Engineer: An alanine on a helix of the Rhizobium stabilization protein has three side chains of our starting nanobody gathered around it.

The target is: MKIRLTKRSAQQIETILEFIRDSSPTGASNVAARLDAVLTLLKEQPGAGRQTDIPTVRRLAITPYPYVLFYRLTESEVVILRVLHTSRRKAAG

The starting binder is: EVQLVESGGGLVQPGGSLRLSCAASGRTFSVLTLAWFRQAPGQEREFVAGIRALGGGTLYADSVRGRFTNSRDNSKNTLYLQMNSLRAEDTAVYYCAAVYIAVGDLLYGPSEYDYWGQGTLVTVSS

Predicted structure:
Amino acid sequence: MKIRLTKRSAQQIETILEFIRDSSPTGASNVAARLDAVLTLLKEQPGAGRQTDIPTVRRLAITPYPYVLFYRLTESEVVILRVLHTSRRKAAG
Amino acid sequence: EVQLVESGGGLVQPGGSLRLSCAASGRTFSVLTLAWFRQAPGQEREFVAGIRALGGGTLYADSVRGRFTNSRDNSKNTLYLQMNSLRAEDTAVYYCAAVYIAVGDLLYGPSEYDYWGQGTLVTVSS
């Protein structure tokens, strides 16, 4: 299953990592590694996220960090739509 | 959208060195998986070296391992390929390629990359 990011979700990830890096370069590395692991999981198990109110859109928590990933699942690919802080999840609906 | 521009190609003698640069536009450089491909006349594009986004590491084709060093400078939005101990078979047009975050398997295939530069020619000849 192919993983693809939108420009928006790529920008959101970069913003998150830059924010963390300002105070903790090691913390940013840890979040980046966790995000990589989550995307790897979705490549192998694209149904791992919970369904949202939108039938083709699922959400997956980036535990233990306070971020959530929203993605569209199609027959051939997983499209990462948003990566948001848990206090901003409603912007993805 | 991502735009890529390669530079640094030229004529060099066997055993020589050359450093290629790939300048990327946009604000998302740190989340790009980046690669160098090369294409000799009459051949398909072949993977040379790649750097995954998110600190995922650097990958090399067996034919260049130990001779080429791939690196990125996020402050300059630039990907570099340091090529040492050049051989005649390294003669090719070198392309920079990019995709937003690639995960899982190694991305050796050109079809895995969404954005491409126009290429820079490297000629290794005495």
């Amino acid at each position: 299953m192919k993983i693809r990011l939108t420009k928006r979700s790529a920008q959101q990830i970069e913003t998150i990592l830059e924010f963390i890096r300002d105070s903790s370069p090691t913390g940013a590395s840890n979040v980046a590694a966790r995000l990589d692991a989550v995307l790897t999981l979705l490549k192998e198990q694209p149904g791992a996220g919970r369904q949202t109110d939108i039938p083709t859109v699922r959400r997956l928590a980036i535990t233990p960090y306070p971020y959530v990933l929203f993605y569209r699942l199609t027959e051939s690919e997983v499209v990462i739509l948003r990566v948001l802080h848990t206090s901003r999840r409603k912007a993805a609906g | 959208e991502v735009q890529l521009v390669e530079s640094g190609g030229g004529l060099v003698q066997p055993g020589g060195s050359l450093r290629l640069s790939c300048a990327a536009s946009g604000r998302t450089f740190s989340v790009l998986t980046l690669a160098w491909f090369r294409q000799a006349p009459g051949q398909e594009r072949e993977f040379v070296a790649g750097i995954r986004a998110l600190g995922g590491g650097t990958l090399y084709a067996d034919s260049v391992r130990g001779r080429f060093t791939n690196s990125r400078d996020n402050s300059k939005n630039t990907l570099y390929l340091q090529m040492n101990s050049l051989r005649a078979e390294d003669t090719a047009v070198y392309y920079c390629a990019a995709v937003y975050i690639a995960v899982g398997d190694l991305l050796y295939g050109p079809s895995e990359y969404d954005y491409w530069g126009q290429g820079t020619l490297v000629t290794v000849s005495s």

What else do they share?

Analyst: That alanine is Ala10, met by the binder's Thr28, Val31 and Tyr100, numbering sequentially rather than by an antibody scheme. The site spans helices and a strand, with hydrophobic residues such as Ile3, Leu5, Leu35 and Leu39 beside charged ones such as Glu14 and Asp36. Every structure and outcome here is a model's prediction, plausible but untested. Each trial is compared with the reference, the best design so far.

Engineer: The first trial is R27N+S30R+Y100F. In CDR1, Arg27 grazes the target's Glu14 and Ser30 hydrogen-bonds to it. Tyr100, in CDR3, rests on Leu5, Lys7 and Ala10.

Analyst: It comes out behind in the prediction, with no reliable placement on the target. Losing the serine's hydrogen bond or the tyrosine's hydroxyl could matter, but the mutations can't be separated.

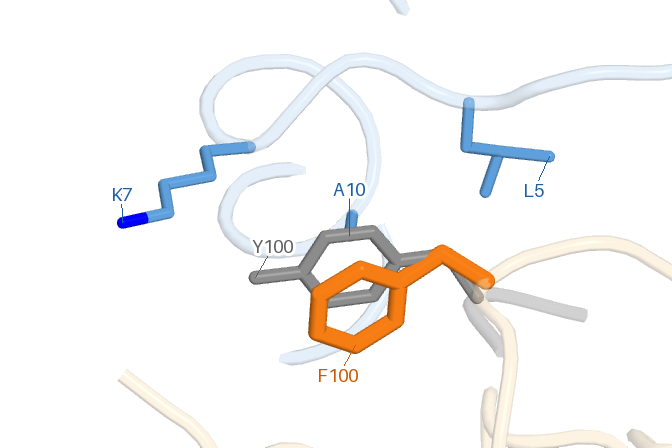
Y100F, with the old side chain gray, the new one orange and the target's Leu5, Lys7 and Ala10 blue. These views use one predicted model apiece and draw its polar contacts as dashes; the discussion ignores those that don't recur across predictions.

Engineer: What about F29M+L54K+Y100N? Phe29 has no lasting contact, Leu54 in CDR2 lies against the target's Ala32, Leu35 and Asp36, and Tyr100 loses its ring.

Analyst: This falls far behind, and the model finds no convincing pose. Lysine puts a charge on a partly hydrophobic patch and asparagine covers less surface than tyrosine, so either might be costly.

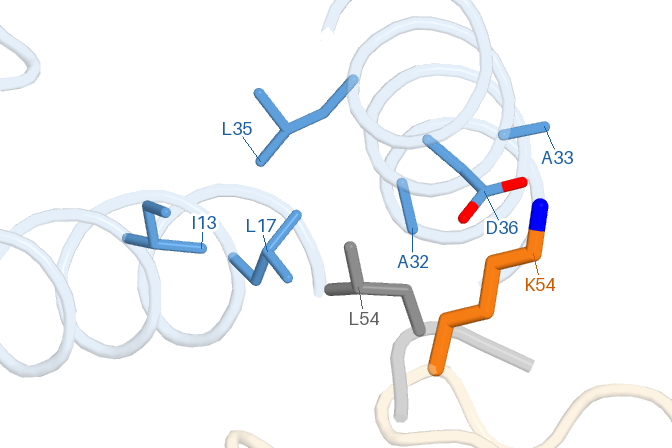
L54K laid onto the earlier pose, near the target's Ala32, Leu35 and Asp36.

Engineer: L54T+V103H+S111A shortens Leu54. In CDR3, Val103 sits against the target's Ile3, Leu39, Thr40 and Lys43, and Ser111 brushes Lys2.

Analyst: The prediction puts it far behind, with the docking uncertain. Two hydrophobic contact residues become more polar together, a plausible cause, though no single mutation can be blamed.

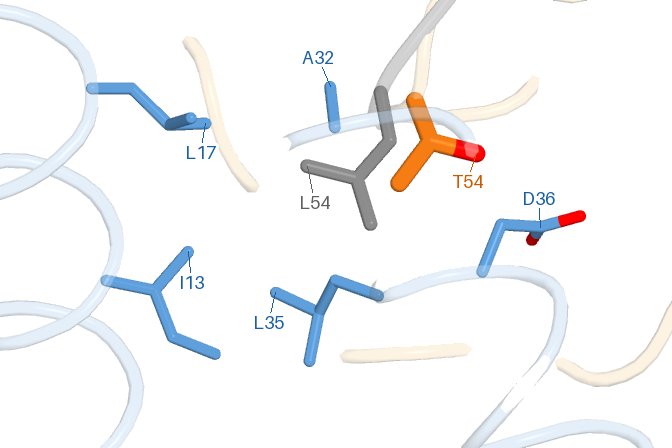
L54T laid onto the earlier pose, near the target's Leu17, Ala32 and Leu35.

Engineer: G57T+L106K changes a CDR2 and a CDR3 residue, neither in steady contact with the target.

Analyst: The pair comes out ahead and becomes the reference. Neither new side chain holds a contact. The binder's Ile101 trades the target's Leu39 for Ile13, which Val31 leaves. Threonine might restrain its loop and lysine might suit an exposed position, but the contacts don't explain the gain.

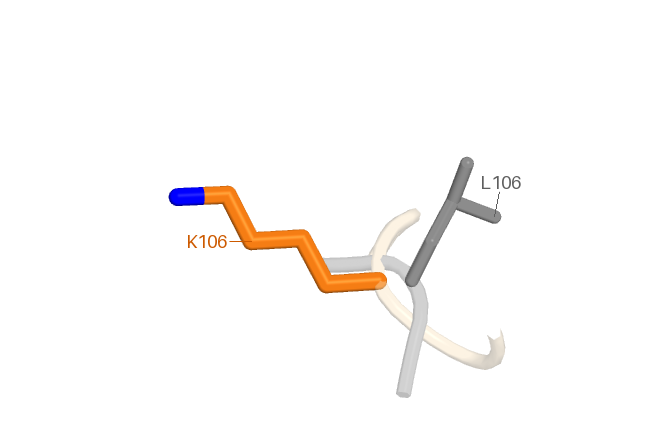
L106K, with no target residue close enough to draw.

Engineer: And G55F alone? Gly55 follows Leu54 and has no regular partner.

Analyst: It lands behind the reference, without a dependable pose. The target's Asp36 is nearby, and a large nonpolar ring may be a poor neighbor for a carboxylate.

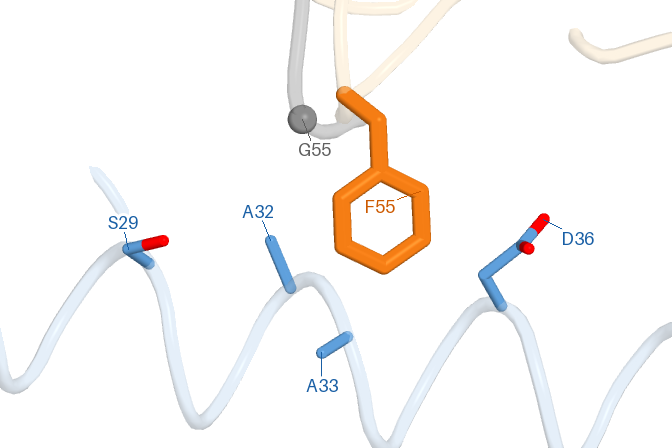
G55F near the target's Ala32, Ala33 and Asp36.

Engineer: Take S30D+Y100V. In this reference Ser30 only skims the target's Glu14 and Glu18, while Tyr100 leans on Lys7 and Ala10.

Analyst: Far behind in the prediction, and no pose is trustworthy. Aspartate may be repelled by the two glutamates, and valine probably can't span the surface the ring covers.

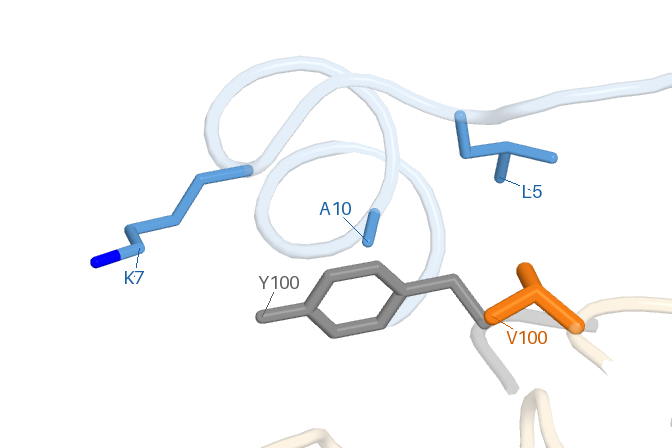
Y100V beside the target's Leu5, Lys7 and Ala10.

Engineer: T28K+Y100W enlarges that ring over Lys7 and Ala10 and replaces Thr28, which rests on the target's Gln11.

Analyst: This too comes out far behind, with no clear placement. Tryptophan may be too bulky, or the new lysine may sit badly near the target's Lys7.

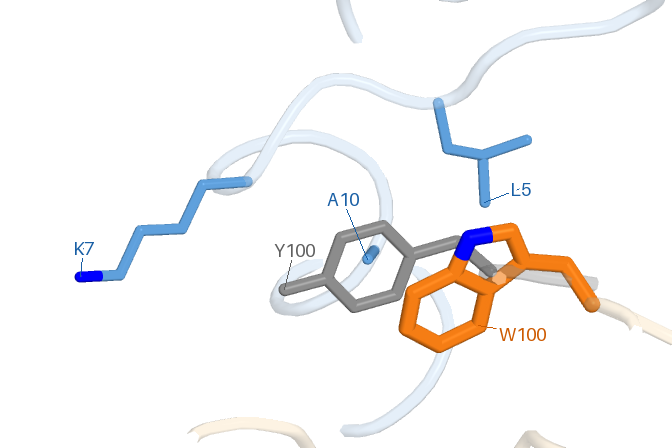
Y100W beside the target's Leu5, Lys7 and Ala10.

Engineer: How does V103R+D114Q fare? Val103 contacts the target's Ile3, Leu39 and Lys43, and Asp114 in CDR3 forms a salt bridge with Lys2.

Analyst: It trails by a wide margin, and the model can't settle on a complex. Both mutations make the binder more positive near target lysines, which is probably unfavorable, and arginine may also crowd the valine's hydrophobic spot.

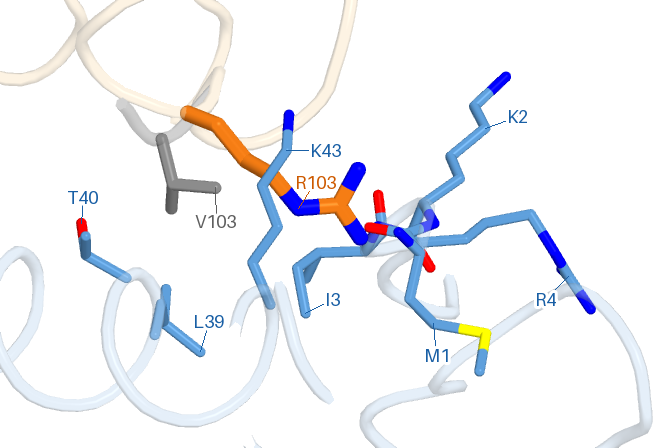
V103R laid onto the earlier pose, near the target's Ile3, Leu39 and Lys43.

Engineer: V31M+S111W enlarges two residues. Val31 in CDR1 touches the target's Ala10 and Glu14, and Ser111 barely reaches Lys2.

Analyst: The variant comes out far behind, its pose unresolved. Methionine may not fit against the helix, but the tryptophan could equally be responsible.

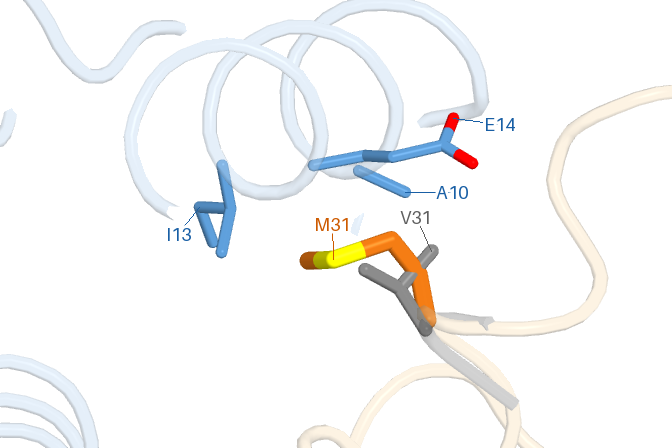
V31M laid onto the earlier pose, near the target's Ala10, Ile13 and Glu14.

Engineer: V31A, by itself, trims that same contact with Ala10 and Glu14.

Analyst: That alone leaves the design far behind, with no reliable docking. Only two methyl groups are removed, which suggests that valine's branches fill a space against the helix that alanine leaves empty.

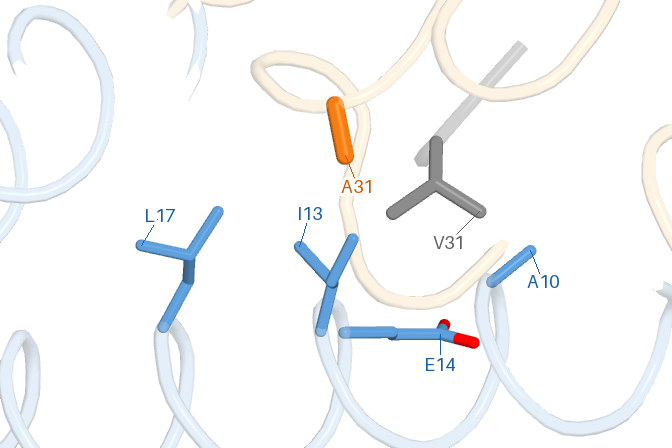
V31A facing the target's Ala10, Ile13, Glu14 and Leu17.

Engineer: What does Y100V do by itself, taking the ring off Lys7 and Ala10?

Analyst: The prediction places it far behind, again without a firm pose. So this mutation needs no help from S30D to do damage. The flat ring probably covers Ala10 and the lysine's hydrocarbon stem in a way valine can't.

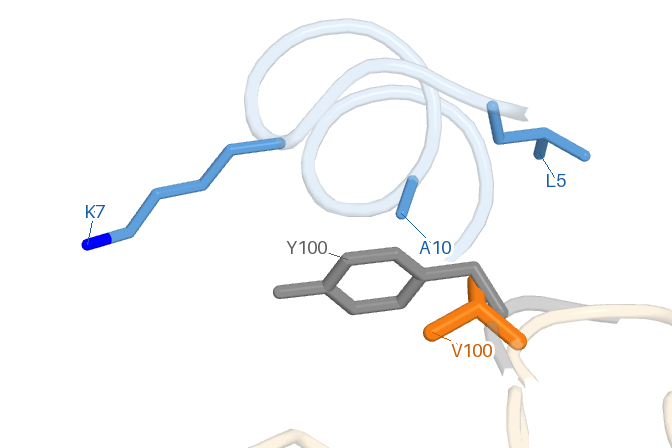
Y100V alone, with the target's Leu5, Lys7 and Ala10.

Engineer: G55R puts another large side chain at the glycine that has no steady contact.

Analyst: It comes out ahead, and we carry it forward. Arg55 forms a salt bridge with the target's Asp36. Since phenylalanine falls behind here, the benefit likely comes from complementary charge rather than bulk.

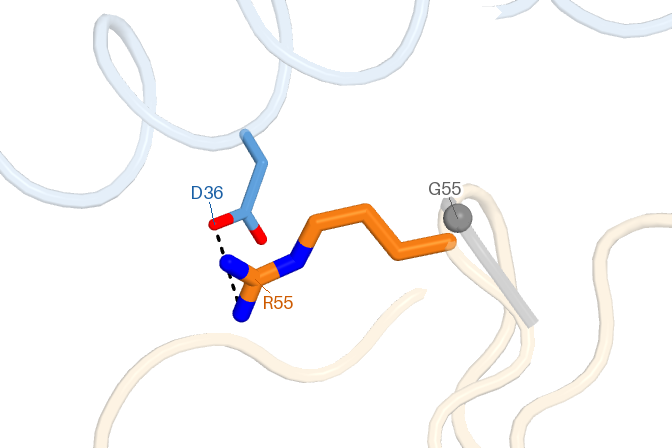
G55R beside the target's Asp36.

Engineer: Consider V31A+V103L+K106L. Val31 touches the target's Ala10 and Glu14, Val103 touches Ile3, Leu39 and Lys43, and Lys106 has no stable partner.

Analyst: This ends up far behind, with no credible pose. V31A is damaging by itself in the previous reference and could account for that, so we learn little about either leucine.

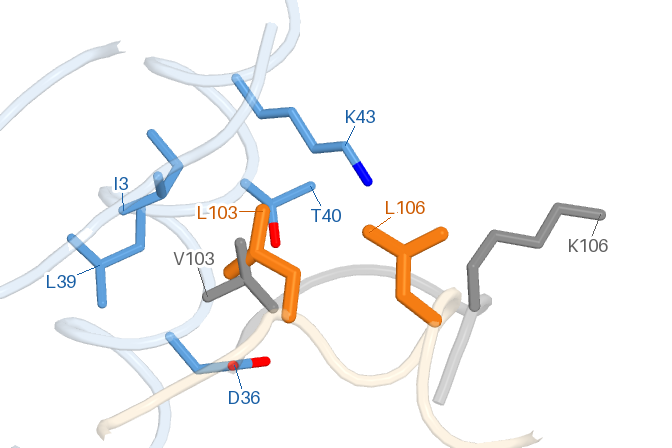
V103L and K106L, with the target's Ile3, Leu39, Thr40 and Lys43.

Engineer: R27Q+S111D alters two glancing contacts, Arg27 with the target's Glu14 and Ser111 with Lys2.

Analyst: It comes out level, so the reference stays. Gln27 hydrogen-bonds to the target's Gln11, and Asp111 makes a hydrogen bond with Lys2 involving the backbone. Such bonds at the rim may do little more than replace bonds to water.

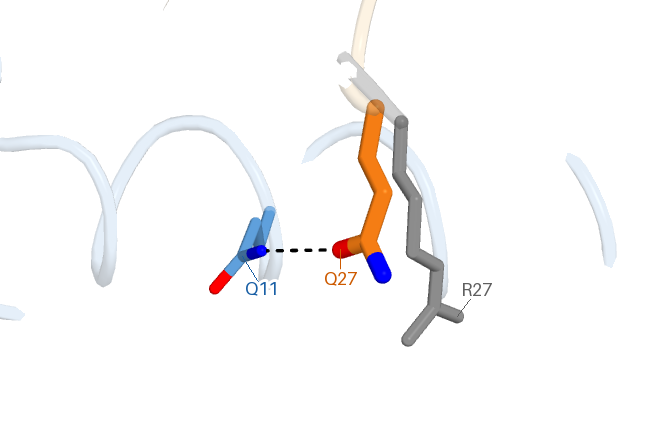
R27Q beside the target's Gln11.

Engineer: R55G+T57G restores two glycines. Arg55 pairs with the target's Asp36, while Thr57 has no consistent contact.

Analyst: The prediction drops it far behind. Neither glycine holds a contact, so the salt bridge goes, and Leu54 also stops resting on Asp36. The lost charge pair and a looser CDR2 could both contribute.

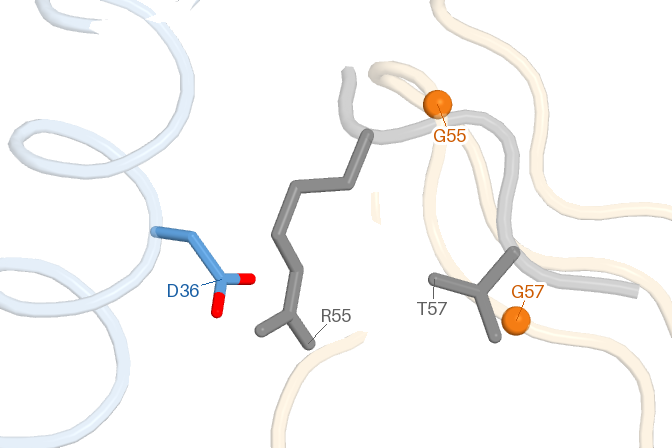
R55G and T57G, with the target's Asp36.

Engineer: V99T+G104Y+E112D lies entirely in CDR3. Gly104 just reaches the target's Thr40, and Val99 and Glu112 make no steady contact.

Analyst: This comes out ahead and is the new reference. The pose shifts: Tyr104 lies against the target's Lys2 and Asp112 forms a salt bridge with it, while Thr99 remains without a partner. Thr28 gains Ala10, and Val31 exchanges Glu14 for Leu5 and Ile13. Leu54 leaves Ala32, and Ile101 leaves Leu5. A ring along the lysine's stem and an acid at its tip are a plausible reason, but the credit belongs to the set.

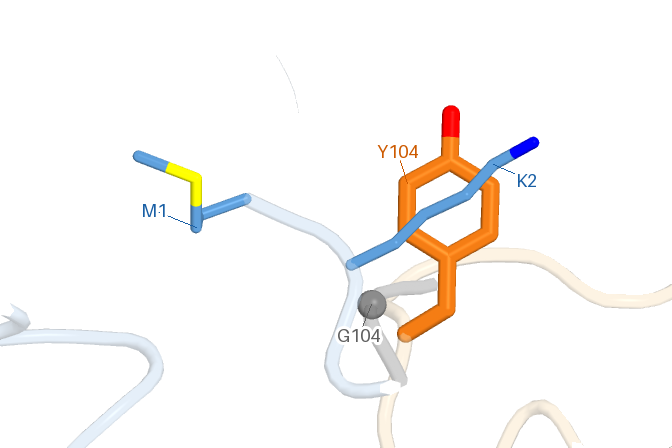
G104Y near the target's Met1 and Lys2, with the old binder laid onto the new pose.

Engineer: What about A53T+Y100F? Ala53 in CDR2 grazes the target's Asp36. Tyr100 now covers Leu5, Lys7 and Ala10, with a backbone-to-backbone hydrogen bond to Leu5.

Analyst: It comes out far behind. Phe100 keeps only a faint touch on Ala10, Thr53 has no steady contact, and Val31 loses Leu5. The hydroxyl may help seat the ring, or threonine may displace CDR2. The lost backbone bond doesn't use the hydroxyl, so the loop has probably moved.

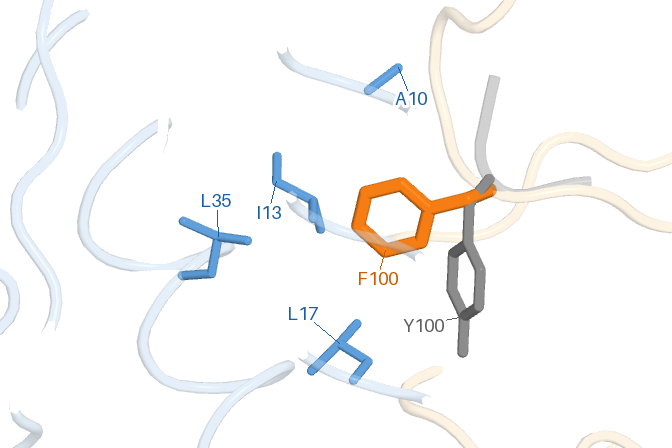
Y100F near the target's Ala10, Ile13, Leu17 and Leu35, with the old binder laid onto the new pose.

Engineer: R27K keeps the charge on a residue that only brushes the target's Glu14.

Analyst: The two are about even in the prediction, and we keep the reference. Lys27 brushes Glu14 just as lightly, consistent with a peripheral, tolerant position.

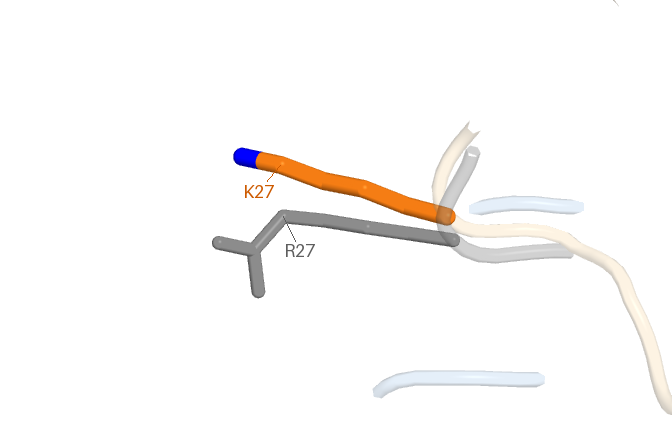
R27K, with no target residue near enough to show.

Engineer: And R55G alone? Arg55 both rests on the target's Asp36 and forms a salt bridge with it.

Analyst: It comes out level, so Arg55 stays. Gly55 hardly touches Asp36, but the binder's Arg52 takes over the salt bridge. Leu54 regains Ala32, and Asp112 loses its bridge to Lys2. The substitute arginine may explain why a residue that helps earlier is dispensable in this pose.

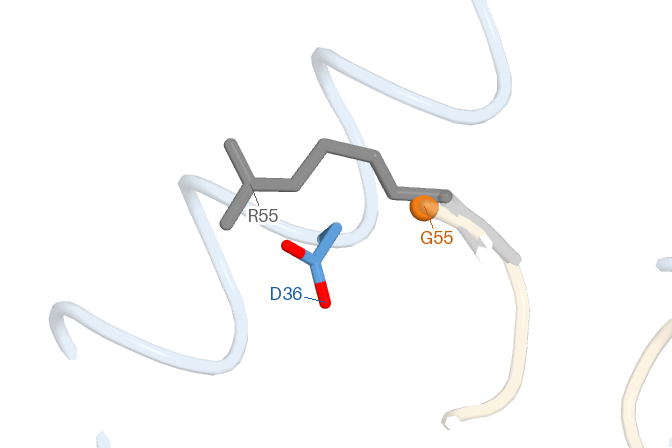
R55G beside the target's Asp36.

Engineer: Which design is best overall?

Analyst: The one carrying G55R+G57T+V99T+G104Y+L106K+E112D. It comes out far ahead of the start, with a confidently predicted interface.

Its sequence is: EVQLVESGGGLVQPGGSLRLSCAASGRTFSVLTLAWFRQAPGQEREFVAGIRALRGTTLYADSVRGRFTNSRDNSKNTLYLQMNSLRAEDTAVYYCAATYIAVYDKLYGPSDYDYWGQGTLVTVSS

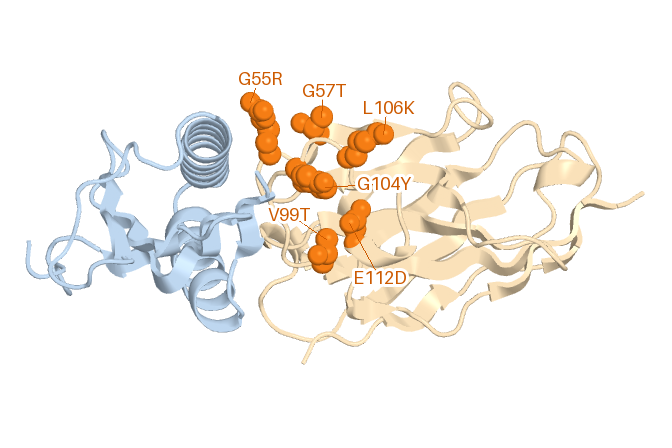
The final complex, target pale blue and binder pale orange, with side chains that differ from the start as orange spheres.

Engineer: So what does this target want from a binder?

Analyst: The predictions favor a CDR3 that runs along the target's strand, with backbone hydrogen bonds from Tyr100 to Leu5 and from Ala102 and Val103 to Ile3. The best-supported side chains are tyrosine at 100, over Leu5, Lys7 and Ala10, and compact, branched valine at 31, against Leu5, Ala10 and Ile13. Hydrophobic Leu54 on Leu35 and Val103 on Ile3 and Leu39 also look worth keeping, though neither is changed alone.

Around that core, the model favors complementary charge: an arginine from CDR2 for the target's Asp36, Asp105 for Lys43, and Asp112, along with the ring of Tyr104, for Lys2. Ser30 hydrogen-bonds to Glu14, and position 27 has some latitude.

The predictions argue against shrinking Val31 or Tyr100 and against phenylalanine at 55. Less certainly, they disfavor other rings at 100, polar or charged replacements at 54 and 103, and returning both 55 and 57 to glycine.